Engineer: The target is a WG containing repeat family protein from Paenibacillus.

Target sequence: MDETGNVVIPPQFSSVSPFSEGLAGVSIDGDKYGFINKLGEFVIPPQYYQVKDFSEGLAGFRFKTGGKWGYLNSLGEAVIRPKFQTVWAFVDGLAPVESKDRYGYIDRKGRYVLKNVFNTAHELKSGLGLVTYDGEWGYIDRYGHWVYKPNPG

Starting binder: MSKKEFKKEVRAIKKELKKLQRDLKFAEKLAKKDPPSAEAAKIIFEMVKRQREDIKKDKELLKKLRKEYKKVGKEIKKVGKEIKKEEKKRKQ

Every structure and effect on binding here is a computational prediction, not a measurement.

What is the expected outcome of K57I+L61Y in the binder's second helix?

Analyst: Probably improved binding, and this mutant becomes the reference. K57 only grazes target Y49 and Q50, whereas I57 packs against Y49. Y61 keeps the leucine's contacts with target Y49 and T65. Nearby, binder D54 and D58 gain hydrogen bonds to target Q50 and Y49. Better nonpolar cover for the Y49 ring may explain the gain, though neither substitution can take the credit alone.

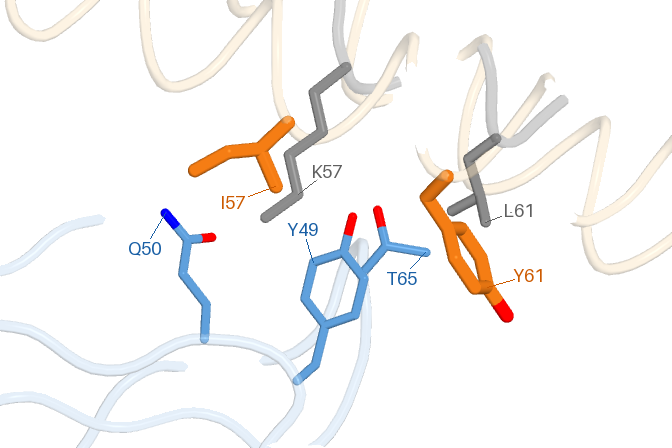
K57I+L61Y beside target Y49, Q50 and T65, with old side chains gray, new ones orange and target residues blue. The close-ups each come from a single predicted structure, whose polar contacts are dashed; only those that persist from model to model count as bonds in the text.

Engineer: Does E16N+F26R, in the first helix, weaken or strengthen binding?

Analyst: Neither; predicted binding is steady, so the reference stays. E16 has a salt bridge to target R62 and hydrogen bonds to T65 and the G66 backbone, while N16 merely rests against G66. F26 packs on target N119 and T120, which R26 hardly reaches. Those contacts appear dispensable in this pose.

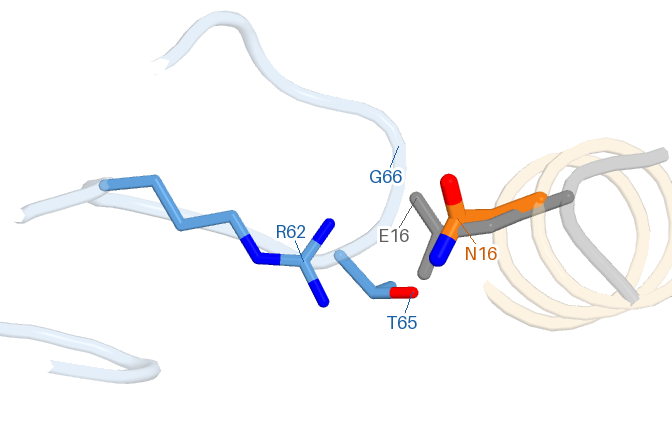
E16N near target R62, T65 and G66.

Engineer: With R50K+D54M in the second helix, would the binder hold on more firmly?

Analyst: No, far less firmly in the prediction. K50 still lies against target W88 but loses the arginine's salt bridge to E123. M54 gives up the aspartate's hydrogen bond to target Q50 and only brushes W88. A shorter cation and a nonpolar side chain probably serve these polar partners poorly, though their effects can't be separated.

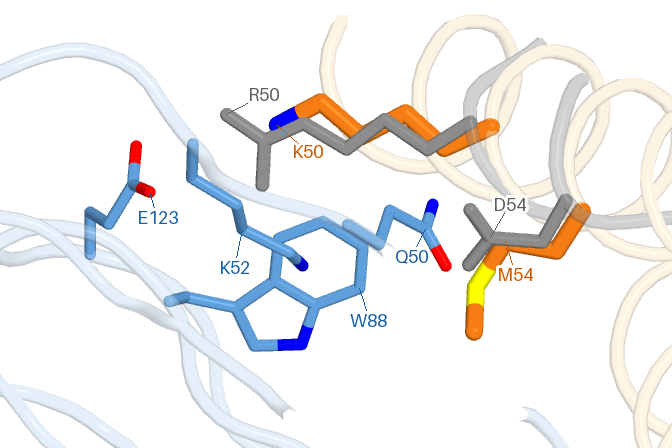
R50K+D54M among target Q50, K52, W88 and E123.

Engineer: What should we expect from F26L alone?

Analyst: Probably unchanged binding, and it isn't kept. The smaller leucine loses the ring's packing on target N119 and T120, retaining only a faint touch on T120. As with the arginine mutant, this suggests the ring contributes little here.

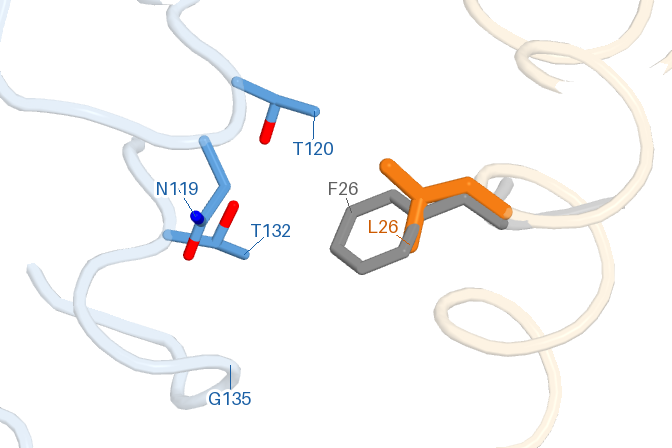
F26L near target N119, T120, T132 and G135.

Engineer: Does E16Q+R22E in the first helix strengthen or weaken binding?

Analyst: It is predicted to weaken it sharply. The mutant has no reliable placement on the target, so its contacts can't be read. Q16 removes the charge that pairs with target R62, but so did the tolerated N16. R22 sits just within reach of target D101, so a glutamate there might be repelled, though the pair doesn't isolate that effect.

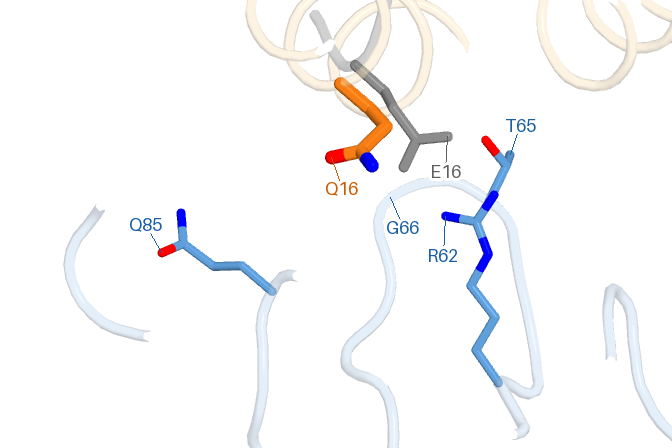
E16Q near target R62, T65, G66 and Q85.

Engineer: Would I13H, in the same helix, give a firmer hold?

Analyst: No, the computed hold is far weaker, with no trustworthy binding position. In the reference, I13 packs against target T65. A polar ring may be a poor replacement for a branched hydrocarbon there, but one small contact hardly explains so large a loss.

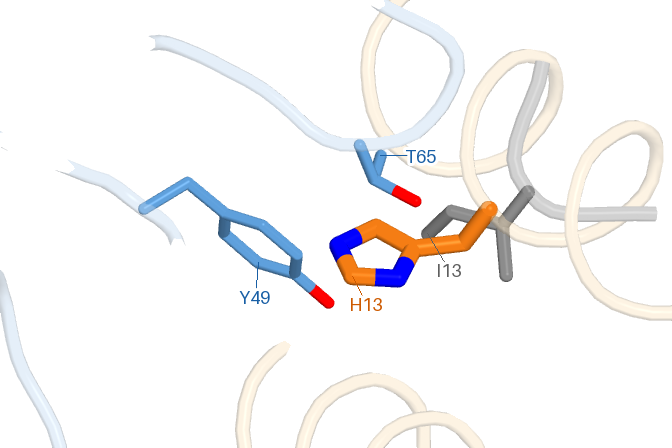
I13H beside target Y49 and T65.

Engineer: What is the likely outcome of I57Y+D58T in the second helix?

Analyst: Probably diminished binding. I57 packs on target Y49, while the bulkier Y57 only skims Y49 and Y33. D58 hydrogen-bonds to target Y49 and T65 and forms a salt bridge with R62; neutral T58 makes no lasting contact. The bond from binder D54 to target Q50 also goes. Both poorer packing and lost polar links could contribute.

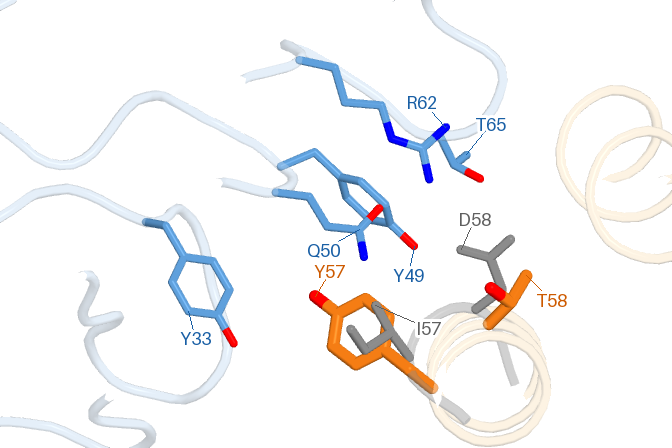
I57Y+D58T among target Y33, Y49, Q50, R62 and T65.

Engineer: Does I57L+Y61M weaken or strengthen binding?

Analyst: It weakens the predicted binding. L57 fails to keep the isoleucine's contact with target Y49, and M61 retains Y49 but loses T65. The hydrogen bonds from binder D54 to target Q50 and from binder D58 to target Y49 disappear too. Both replacements are nonpolar, so this patch seems to care about shape as well as hydrophobicity.

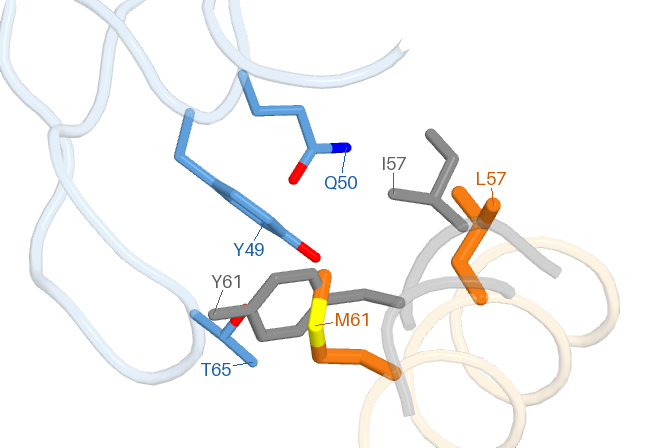
I57L+Y61M beside target Y49, Q50 and T65.

Engineer: Would the binder grip more firmly with L30R in the first helix?

Analyst: No, about as firmly as before by prediction, so leucine stays. L30 packs on target T132 and W137. Arginine keeps W137 and hydrogen-bonds to the G135 backbone, while binder K33 loses its own bond to that backbone. The gains and losses may simply cancel.

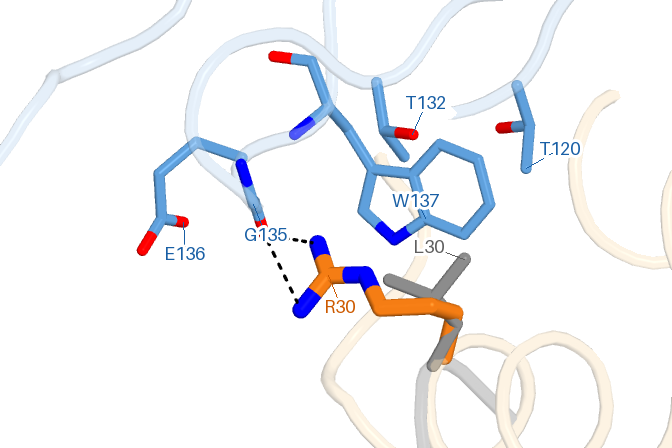
L30R near target T120, T132, G135, E136 and W137.

Engineer: What outcome is expected for Y69D in the binder's second helix?

Analyst: Probably improved binding, and this becomes the reference. Neither side chain at 69 has a stable contact with the target, yet the binder shifts position. Binder K15 gains a salt bridge to target D101. Binder E16 leaves target R62, T65 and G66 and ends up near the like charges of E98 and D101. The effect seems indirect, and these contacts don't explain it well.

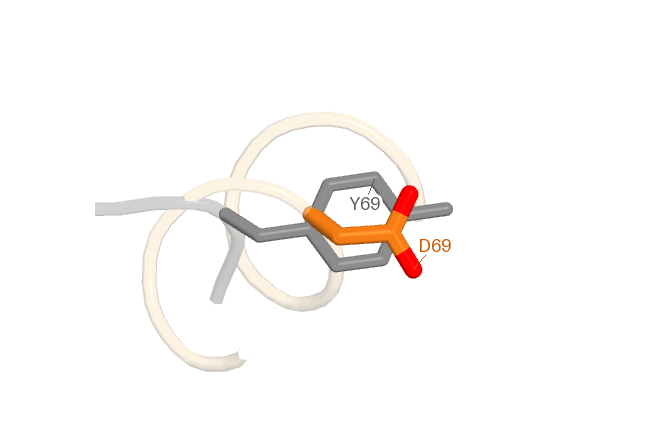
Y69D, with no target residue close enough to be drawn.

Engineer: Does Q51A, in the same helix, strengthen or weaken binding?

Analyst: It greatly weakens the modelled binding. Q51 lies against target W88 and hydrogen-bonds to Y103; alanine is too short for either. The binder also moves, losing the bridge from its K15 to target D101 and returning its E16 to target R62, as in the earlier pose. Glutamine's reach and amide probably help anchor the newer arrangement.

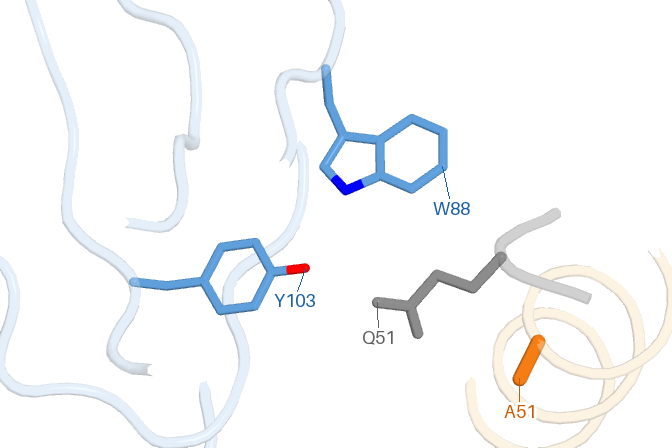
Q51A beside target W88 and Y103.

Engineer: With S37N+D58L in the second helix, would the hold be firmer?

Analyst: No, it is predicted to be much weaker, and no dependable pose emerges. S37 has only a marginal contact with target W137, whereas D58 links target Y49, T65 and R62. Leucine can't supply those hydrogen bonds or that salt bridge. It is the likelier cause, given that the T58 mutant also suffered, but neither mutant changes 58 alone.

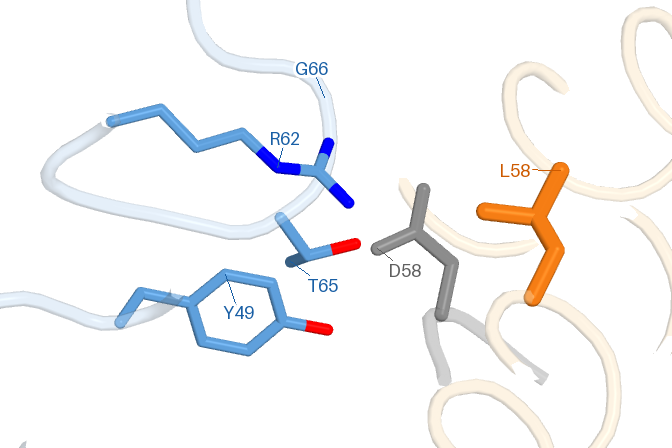
D58L near target Y49, R62, T65 and G66, with the mutant laid onto the reference's pose.

Engineer: What do you expect from L30K?

Analyst: Probably much diminished binding. Lysine keeps the leucine's packing on target W137 and adds a hydrogen bond to the G135 backbone. But the binder shifts, again trading the K15 bridge to target D101 for the older contacts of binder I13 and E16. Arginine made the same local contacts harmlessly before Y69D, so the trouble may lie in disturbing the newer pose.

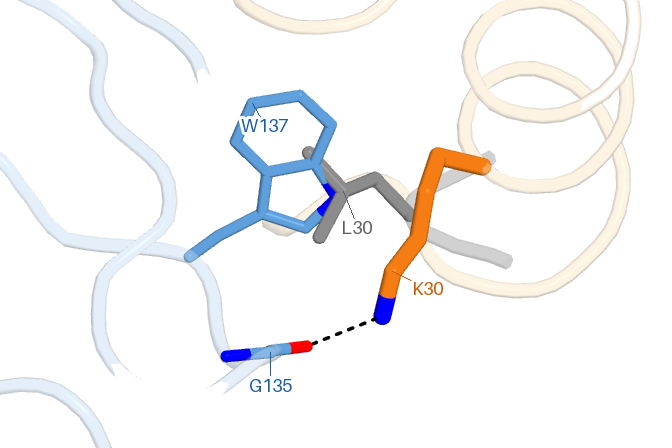
L30K beside target G135 and W137, with the old binder laid onto the new pose.

Engineer: Does L30W weaken or strengthen binding?

Analyst: It weakens it severely in the prediction. Tryptophan touches more of the target than leucine does, adding T132 and G135 to W137, but the binder makes the same kind of shift as with lysine. The newer pose may favor a compact side chain here, and extra local contact doesn't make up for leaving it.

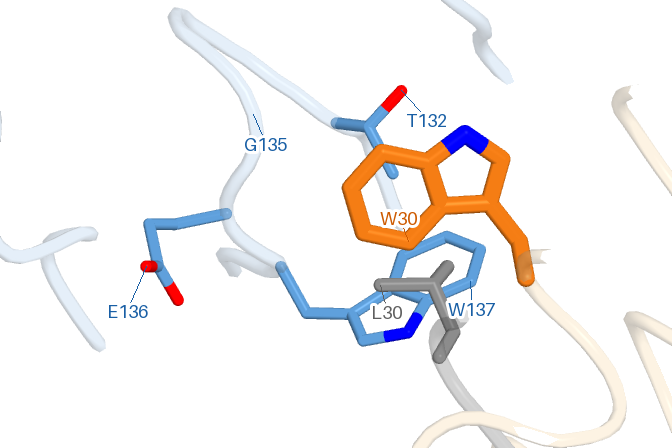
L30W near target T132, G135, E136 and W137, with the old binder laid onto the new pose.

Engineer: Would S37Y alone make the binder hold more firmly?

Analyst: No, the expected hold is about the same, and the reference stays. Serine scarcely meets target W137, while tyrosine packs on W137 and P150. Elsewhere, the backbone of binder I57 loses a hydrogen bond to target Y49. There seems to be room for a ring at 37, but no net benefit.

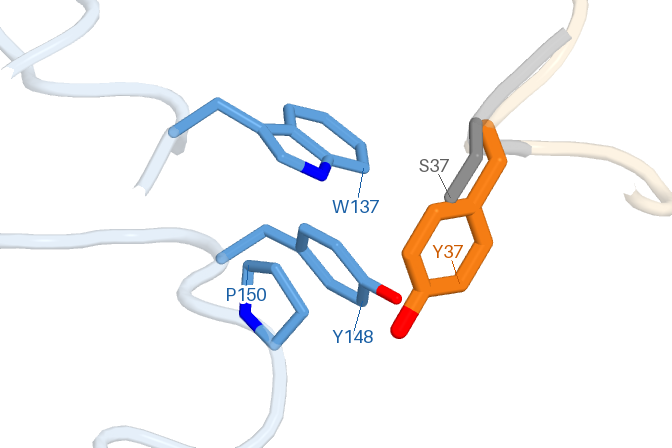
S37Y beside target W137, Y148 and P150.

Engineer: Which design comes out best overall?

Analyst: The one carrying K57I+L61Y+Y69D. It is predicted to bind far better than the starting binder, and its modelled interface is a confident one.

Final sequence: MSKKEFKKEVRAIKKELKKLQRDLKFAEKLAKKDPPSAEAAKIIFEMVKRQREDIKIDKEYLKKLRKEDKKVGKEIKKVGKEIKKEEKKRKQ

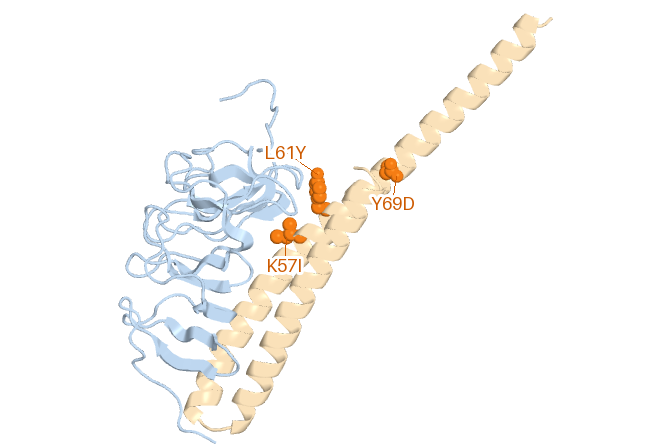
The final complex, with the target pale blue, the binder pale orange and side chains that differ from the start as orange spheres.

Engineer: What does this target want from a binder?

Analyst: The predictions favor a second helix that combines fitted packing with specific polar links. Binder I57 and Y61, branched and aromatic, cover target Y49. Acidic D54 meets target Q50 and K52, and acidic D58 meets target Y49, T65 and R62. Binder R50 and Q51 lie against target W88, with arginine's charge reaching E123 and glutamine's amide reaching Y103. Of these six, only Q51 was changed alone.

Binder I43, I44 and M47 supply nonpolar packing around target H122, and P36 and A40 meet target W137, though none was varied. On the first helix, binder K15 and K19 complement the target's acidic D101, with K19 also reaching E98, and compact L30 is favored against target W137. Aspartate is preferred at binder position 69 despite making no contact.

The predictions argue against stripping the polar groups from binder positions 50, 51, 54 and 58, reshaping the 57 and 61 pair, or putting lysine or tryptophan at 30 in the final pose. I13H and E16Q+R22E were also strongly disfavored in the earlier pose, where position 26 was forgiving. Added contacts, as at 30 and 37, are not by themselves a sign of better predicted binding.